# Nanobody substitutions against an ImmA/IrrE family metallo-endopeptidase

The target, an ImmA/IrrE family metallo-endopeptidase from Nocardiaceae: MRAAWTTDGIYLDRALGQAARRCALTHEIVHLERGPVPRNPVLAAAEERIVADIAARRLIPLRSLLDAFMWAKPTNHHDLADELWVDVPTLRIRLSGLDRHEVAELNRAIDRRWPWHID

The starting nanobody (VHH): EVQLVESGGGLVQAGESLRLSCAASGSISIYNSLGWYRQPPGKQREGVAAINSADSIEYAESVKGRFAISKANAKNTVYLQMNSLRPEDTAVYYCKVKLGELSYWGQGTQVTVSS

Structure prediction before any mutation:
């Protein structure tokens, strides 16, 4: 377990790098805000997905994502995650959670800066 | 991280048709480019067809008029309809999706066109 919420506070795994610590802390803060996880395994899994999505959105605002694609132009998840100061799992959650409005804005910005071509 | 699985390849005679499918494990609507690439035996991988988020389409000159790319966002699937196949179309066909410069590739499906 990378982090845990306890009655004594939030514990973080000492082996985590800075970006992973930032992500783990934010994830646990979201848990604290939302309250105890349900005991039912199905409901617990659903709650974890909600928490992960909220945390990823806090860590990676759409503006930060747009700026990374427009200026840093990363070619892999690790470089993009480094640019955004998050771990790859958090980045993956953020990308999978993009809504239609966010997708349209992101694609418009990328296409305007670098016109699309087959290659 | 999206997973892409191509299907629909096989052995056909020249002049016949095949339809390739690329099933994605997640939404394809987030990608600004979806495309098909192929690697002929002993040659470098080359672009075949691509479709962007605005449904603009580009084809390699060698396949124009014979191949058609399409997508079904609801099914998270990209298609390549290949008509009037020729022996030179023999290759491993790969699906690719892009978000900016981030690229994700499928494992490929073999297409063999005999004369």
């Amino acid at each position: 377990m990378r982090a845990a919420w306890t009655t004594d506070g939030i514990y973080l795994d000492r082996a985590l790098g800075q970006a992973a610590r930032r992500c783990a802390l934010t994830h646990e803060i979201v848990h604290l805000e939302r309250g105890p996880v349900p005991r039912n395994p199905v409901l617990a899994a659903a709650e974890e997905r909600i928490v992960a999505d909220i945390a990823a959105r806090r860590l990676i605002p759409l503006r930060s994502l747009l700026d990374a694609f427009m200026w840093a132009k990363p070619t892999n998840h690790h470089d993009l995650a480094d640019e955004l100061w998050v771990d790859v799992p958090t980045l993956r959650i953020r990308l999978s959670g993009l809504d239609r409005h966010e997708v349209a804005e992101l694609n418009r910005a990328i296409d305007r800066r670098w016109p699309w071509h087959i290659d | 991280e999206v997973q892409l699985v191509e299907s629909g390849g096989g052995l056909v005679q020249a002049g016949e048709s095949l339809r390739l499918s690329c099933a994605a494990s997640g939404s394809i609507s987030i990608y600004n480019s979806l495309g098909w690439y192929r690697q002929p035996p002993g040659k470098q991988r080359e672009g075949v067809a691509a479709i962007n988020s605005a449904d603009s389409i580009e084809y390699a000159e060698s396949v124009k008029g014979r191949f058609a790319i399409s997508k079904a966002n609801a099914k998270n699937t990209v298609y390549l309809q290949m008509n009037s196949l020729r022996p030179e179309d023999t290759a491993v066909y790969y699906c690719k999706v892009k978000l900016g410069e981030l690229s994700y590739w499928g494992q490929g499906t073999q297409v063999t066109v005999s004369s």

All structures and outcomes here are computed, and none is measured. Numbering runs sequentially along each chain and follows no antibody scheme.

In the starting model, the binder's CDR3 lies against target Phe69, Ile110 and the stretch from Thr75 to His77. CDR1 reaches target Leu98, Val103, Asn107 and Trp116. CDR2 also meets Asn107 and covers the target's C-terminal tail at Trp116, His117 and Ile118. Each variant is compared with its parent, the best design up to that point.

## p.Asn52Lys

The CDR2 substitution p.Asn52Lys is predicted to be advantageous and is carried forward. Asparagine only rests against target Trp116, whereas lysine keeps that contact and adds a hydrogen bond to the Trp116 backbone. Its long chain probably supplies packing while delivering the amine to a carbonyl. The gain comes despite nearby losses, including the bond from binder Ser33 to the same tryptophan.

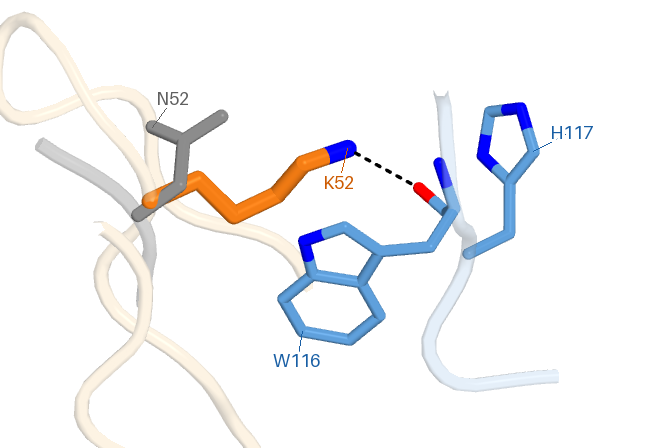
Binder p.Asn52Lys beside target Trp116 and His117, with the old side chain gray, the new one orange and target residues blue. Each close-up shows one of several predicted models, with close polar atoms joined by dashes; the description keeps to bonds found in a majority of the models.

## p.Tyr31Ile and p.Tyr104Phe

Combining p.Tyr31Ile in CDR1 with p.Tyr104Phe in CDR3 is expected to reduce affinity sharply, so the parent stays. Binder Tyr31 only grazes target Asn107, while Tyr104 packs against target His77 and hydrogen bonds to it. The substitutions remove a ring at one position and a hydroxyl at the other. The variant cannot be placed reliably on the target, and this pair alone cannot show which change matters.

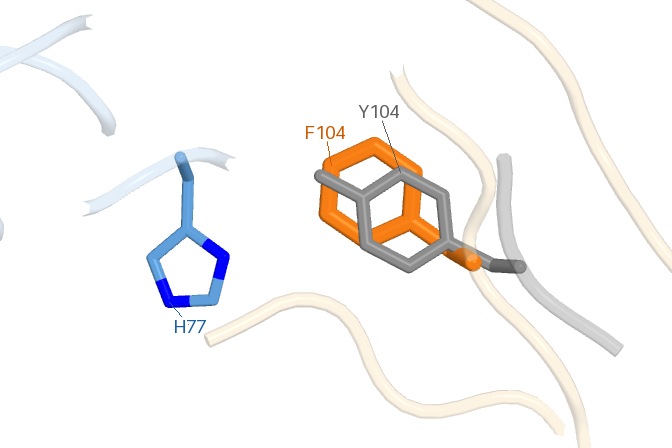
Binder p.Tyr104Phe next to target His77.

## p.Leu99Met

With p.Leu99Met in CDR3, predicted binding is greatly reduced, and leucine is retained. The parent's Leu99 sits on a hydrophobic patch formed by target Phe69, Leu106 and Ile110. Methionine is also nonpolar, but it is unbranched and more flexible, so shape may matter here. No dependable binding mode emerges against which to check that idea.

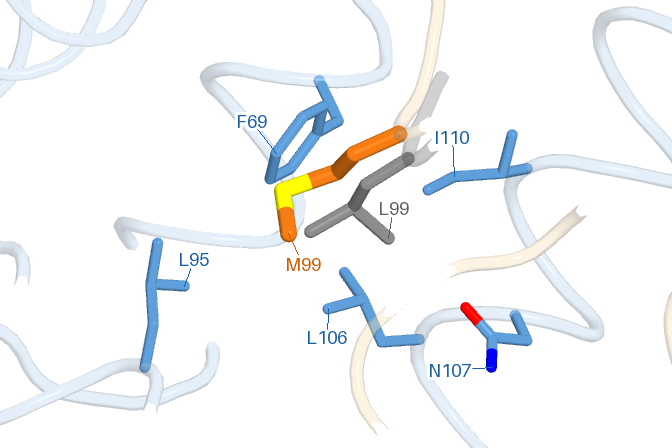
Binder p.Leu99Met overlaid on the parent's pose, among target Phe69, Leu106 and Ile110.

## p.Leu102Phe

Further along CDR3, p.Leu102Phe is predicted to be tolerated, without enough change to replace the parent. Leucine contacts target Phe69, Pro74, Thr75 and Asn76, with a main-chain hydrogen bond to Pro74. Phenylalanine reaches target His77 and Leu80 but gives up Phe69 and that bond, which looks like an even trade.

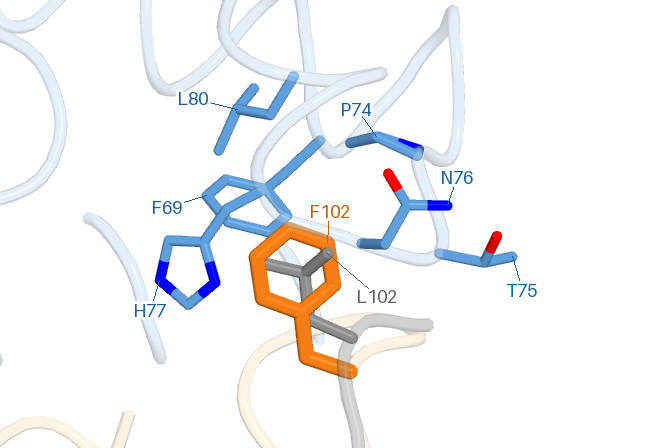
Binder p.Leu102Phe with target Phe69, Pro74 through His77, and Leu80.

## p.Ser33His

The CDR1 variant p.Ser33His is far inferior by the score and is dropped. Histidine keeps serine's contact with target Trp116 and adds a hydrogen bond to it, as does binder Tyr37. However, binder Glu58 stops packing against target His117 and Ile118. The larger ring may shift the tail, costing more than the new bonds return.

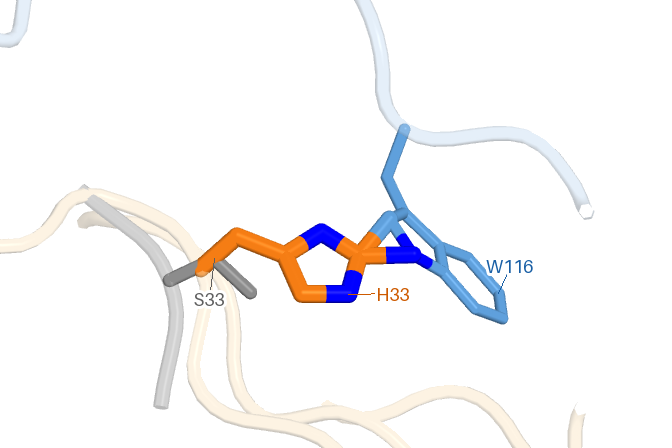
Binder p.Ser33His alongside target Trp116.

## p.Ser29Pro and p.Leu99Phe

Together, p.Ser29Pro in CDR1 and p.Leu99Phe in CDR3 are predicted to be strongly damaging, and neither is kept. Binder position 29 makes only glancing contacts before and after, while Phe99 retains target Phe69 and Ile110 but loses Leu106. Binder Asn32 also lets go of target Asn107 and Asp111, and binder Leu102 loses its backbone bond to target Pro74. Either proline's rigidity or the ring's bulk could be unsettling the loops.

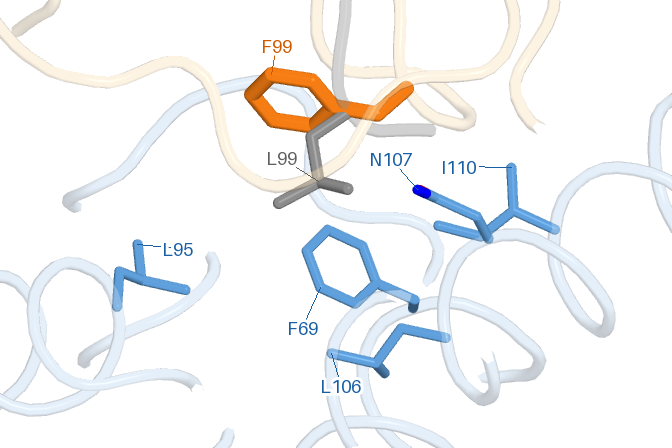
Binder p.Leu99Phe near target Phe69, Leu106 and Ile110.

## p.Glu101Ala and p.Leu102Met

The adjacent CDR3 substitutions p.Glu101Ala and p.Leu102Met are expected to enhance affinity, and both enter the parent. Glutamate lies against target Lys73 and Thr75, which alanine only brushes. Methionine keeps target Phe69, Thr75 and Asn76 and extends to His77 and Leu80, although the Pro74 contacts go.

A flexible nonpolar chain seems to suit this surface, since it spans target Phe69 and Leu80 where phenylalanine exchanges one for the other. Still, the credit belongs to the pair, because neither substitution is tested alone.

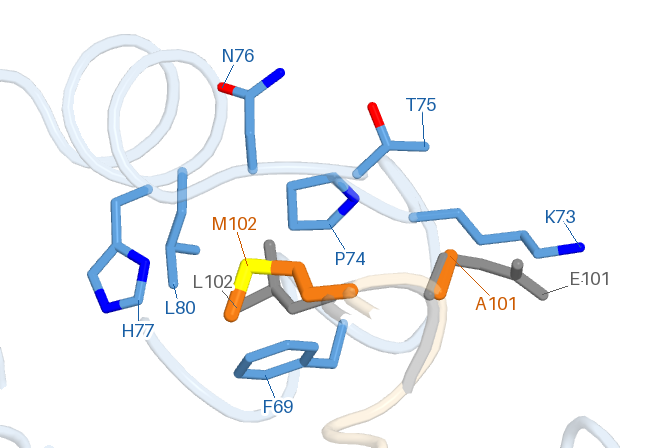
Binder p.Glu101Ala and p.Leu102Met with target Phe69, Lys73 through His77, and Leu80.

## p.Tyr104Leu

For p.Tyr104Leu in CDR3, predicted binding is essentially unchanged, and the parent stands. Leucine loses tyrosine's hydrogen bond to target His77 and finds no lasting contact. Binder Glu1 also leaves His77, while binder Met102 picks up target Pro74. The tyrosine bond therefore looks dispensable, which casts suspicion on p.Tyr31Ile in the earlier pair, though the parent differs.

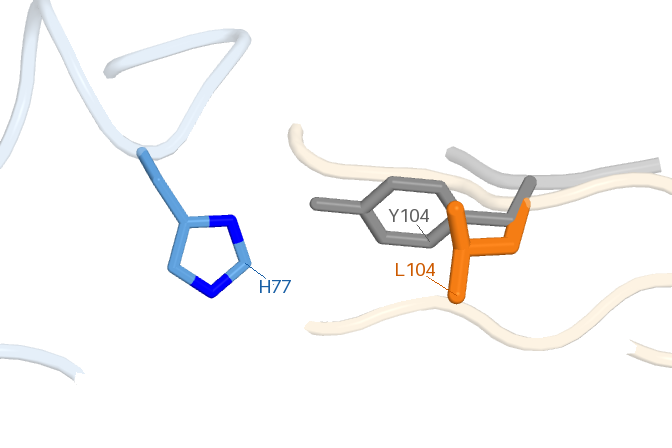
Binder p.Tyr104Leu beside target His77.

## p.Ile30Asp and p.Tyr59Ser

Pairing p.Ile30Asp in CDR1 with p.Tyr59Ser in CDR2 is predicted to be severely damaging, so both are discarded. In the parent, Ile30 packs against target Leu98, and Tyr59 just skims target Ile118. The variant yields no trustworthy docked arrangement. A carboxylate facing a nonpolar surface is a plausible cause, but losing the tyrosine ring could contribute.

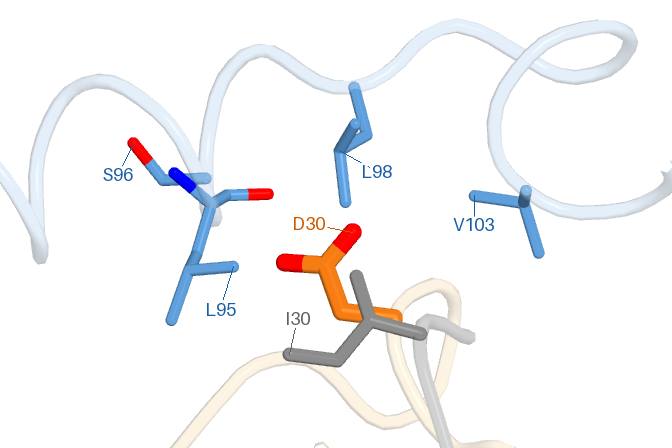
Binder p.Ile30Asp superimposed on the parent's pose, near target Leu95, Leu98 and Val103.

## p.Ser29Ala

In CDR1, p.Ser29Ala leaves predicted binding about the same and is not adopted. Serine and alanine both make only marginal contact with target Val103 and Asn107. The hydroxyl apparently contributes little at this edge of the interface.

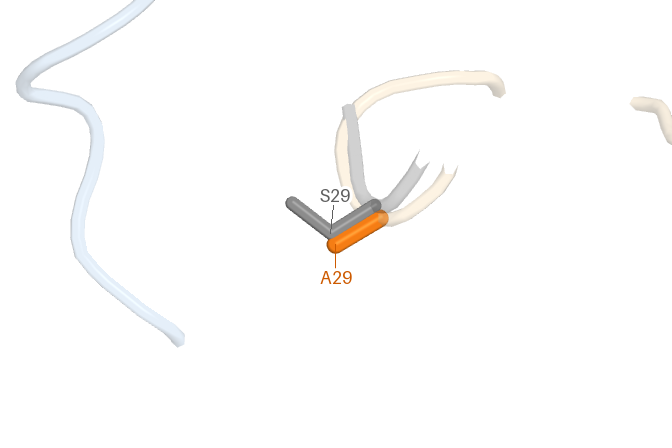
Binder p.Ser29Ala, with no target residue near enough to draw.

## p.Ile30His and p.Leu99Trp

The combination of p.Ile30His in CDR1 and p.Leu99Trp in CDR3 is predicted to be tolerated, and the parent remains. Binder position 30 trades target Leu98 for Val103 and bonds through its backbone to target Asn107. Tryptophan keeps target Phe69, adds Leu95 and Leu98, and also hydrogen bonds to Asn107.

Meanwhile, binder Ser53 loses its contacts with target Asn107 and Asp111, perhaps offsetting the gains. A large ring can evidently fit at binder position 99 in this setting, so size alone cannot explain the earlier results there.

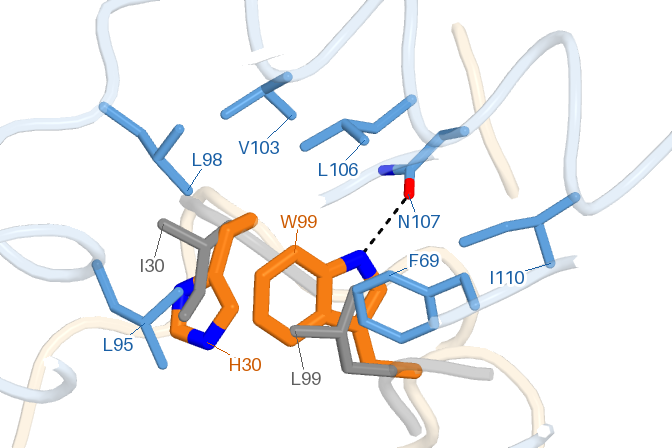
Binder p.Ile30His and p.Leu99Trp among target Phe69, Leu95, Leu98, Val103 and Asn107.

## p.Ala101Tyr

Introducing p.Ala101Tyr into CDR3 is expected to reduce affinity greatly, and alanine stays. It lightly touches the target loop at Lys73, Pro74 and Thr75, whereas the tyrosine variant has no well-defined placement. Since both glutamate and alanine are accommodated, the difficulty may be fitting a broad, rigid ring beside that loop.

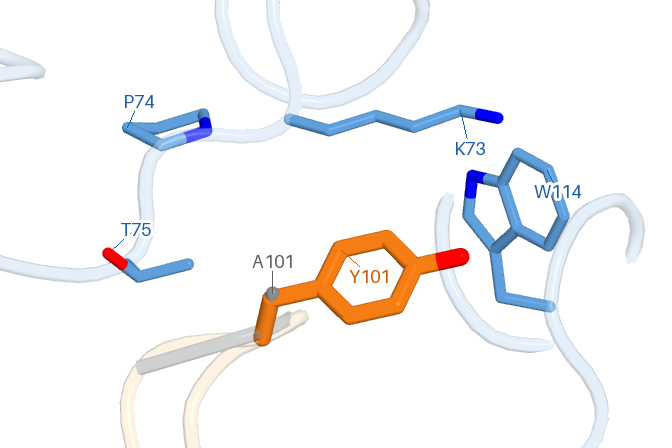
Binder p.Ala101Tyr with target Lys73, Pro74, Thr75 and Trp114.

## p.Ser103Glu and p.Tyr104Ala

The CDR3 variant carrying p.Ser103Glu and p.Tyr104Ala is superior by the score and becomes the parent. Binder position 103 has no persistent target contact as either residue, and Ala104 gives up the hydrogen bond to target His77. Binder Met102 gains target Pro74, but it also does so with the neutral p.Tyr104Leu. The contacts thus do not explain the improvement, and neither substitution can be credited separately.

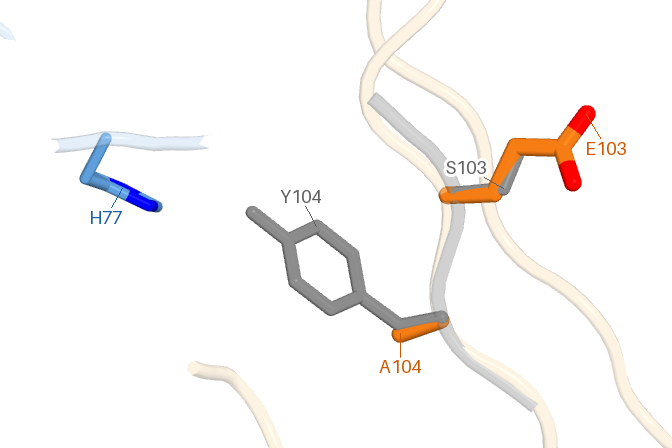
Binder p.Ser103Glu and p.Tyr104Ala with target His77.

## p.Met102Gln

With p.Met102Gln in CDR3, predicted binding is drastically reduced, so methionine is kept. It contacts target Phe69, Pro74 through His77, and Leu80, while the glutamine variant gives no convincing complex. The two side chains have similar length, which suggests that the cost comes from placing a polar amide against the target's phenylalanine and leucine.

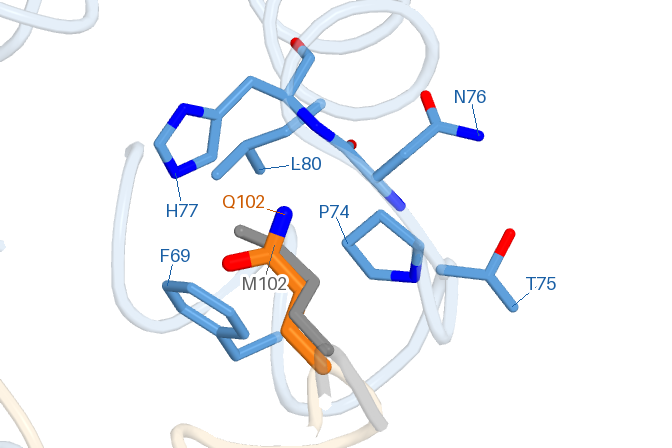
Binder p.Met102Gln among target Phe69, Pro74 through His77, and Leu80.

## p.Tyr59Ile

The CDR2 substitution p.Tyr59Ile is roughly level with the parent by the score and is not carried forward. Tyrosine's faint contact with target Ile118 disappears, with nothing stable in its place. The ring seems unnecessary, which points toward p.Ile30Asp in the earlier pair, although serine need not behave like isoleucine at binder position 59.

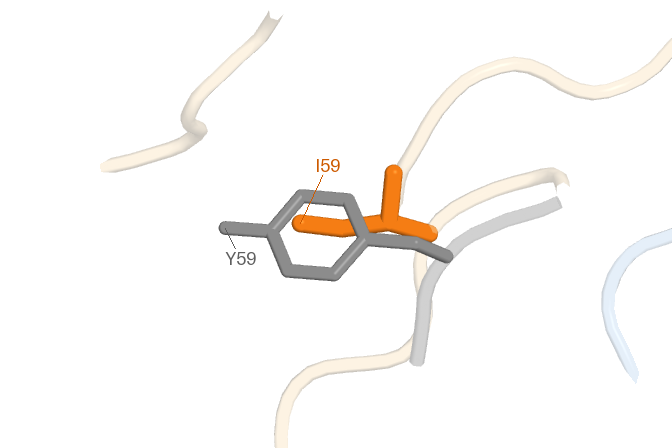
Binder p.Tyr59Ile, with no target residue within drawing distance.

## p.Ser53Asn

Also in CDR2, p.Ser53Asn is predicted to be tolerated, leaving the parent in place. Asparagine still rests on target Asn107 but loses serine's side-chain and backbone hydrogen bonds to target Asp111. The backbone bond from binder Ile30 to target Asn107 goes too. These bonds may be worth little overall, as is common where water can replace a polar partner.

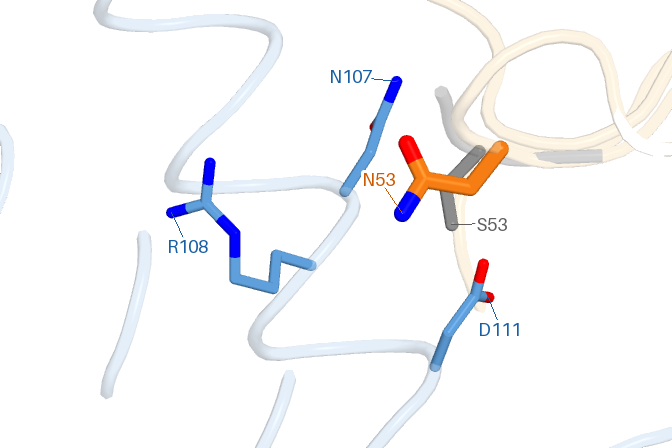
Binder p.Ser53Asn near target Asn107, Arg108 and Asp111.

## p.Lys52Asn

The CDR2 reversion p.Lys52Asn is predicted to be highly damaging, and lysine remains. Asparagine still touches target Trp116 but lacks the bond to its backbone. Binder Ser33 takes up a bond to that backbone, while binder Ser53 switches its hydrogen bonding from target Asp111 to Asn107. These adjustments apparently fail to compensate, so lysine is favored in two different backgrounds.

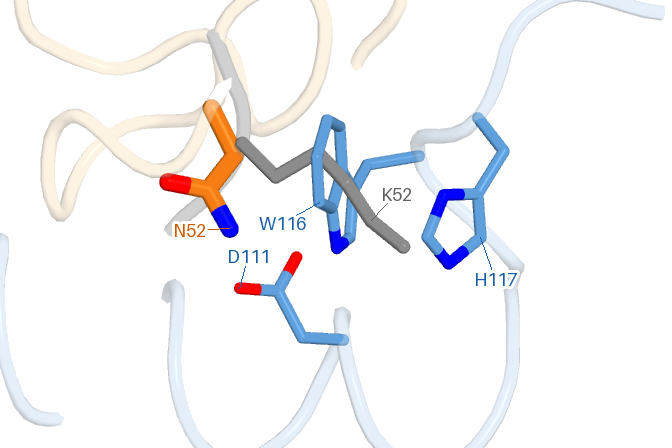
Binder p.Lys52Asn with target Asp111, Trp116 and His117.

## The resulting design and what the target favors

The best design carries p.Asn52Lys, p.Glu101Ala, p.Leu102Met, p.Ser103Glu and p.Tyr104Ala. It is far superior to the start by the score, and its interface is modelled with confidence.

Its sequence: EVQLVESGGGLVQAGESLRLSCAASGSISIYNSLGWYRQPPGKQREGVAAIKSADSIEYAESVKGRFAISKANAKNTVYLQMNSLRPEDTAVYYCKVKLGAMEAWGQGTQVTVSS

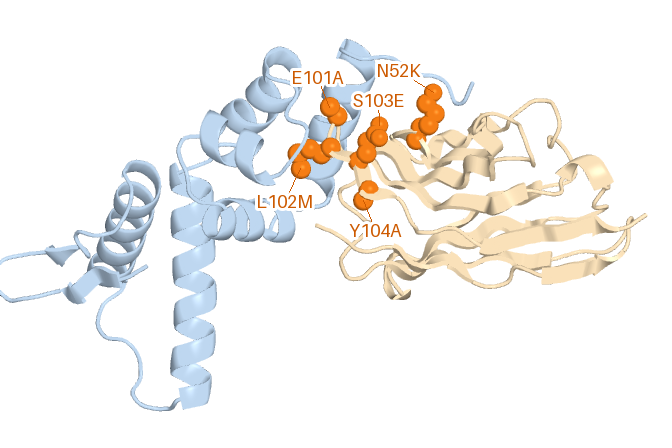
The whole final complex, with the target pale blue, the binder pale orange and side chains that differ from the start as orange spheres.

The predictions favor a binder that holds both the target's tail and the surface around target Phe69. At the tail, the best-supported choice is lysine at binder position 52, packing against target Trp116 and bonding to its backbone. A small serine is preferred to histidine at binder position 33, possibly because it leaves binder Glu58 seated on target His117 and Ile118.

Around target Phe69, the models favor a nonpolar side chain at binder position 102, with methionine beside Ala101 the best combination tried. Leucine is the safest choice at binder position 99, matched only by tryptophan accompanied by His30. Binder Glu103 and Ala104 are favored as a pair, although neither holds the target directly. Between the two regions, binder Ile30 covers target Leu98, and binder Asn32 and Ser53 meet target Asn107 and Asp111.

The predictions argue against binder His33, Asn52, Met99, Tyr101 and Gln102 individually. They also disfavor the pairs Ile31 with Phe104, Pro29 with Phe99, and Asp30 with Ser59. Binder Ala29, Asn53 and Ile59 each make little predicted difference, so those positions appear to offer some freedom.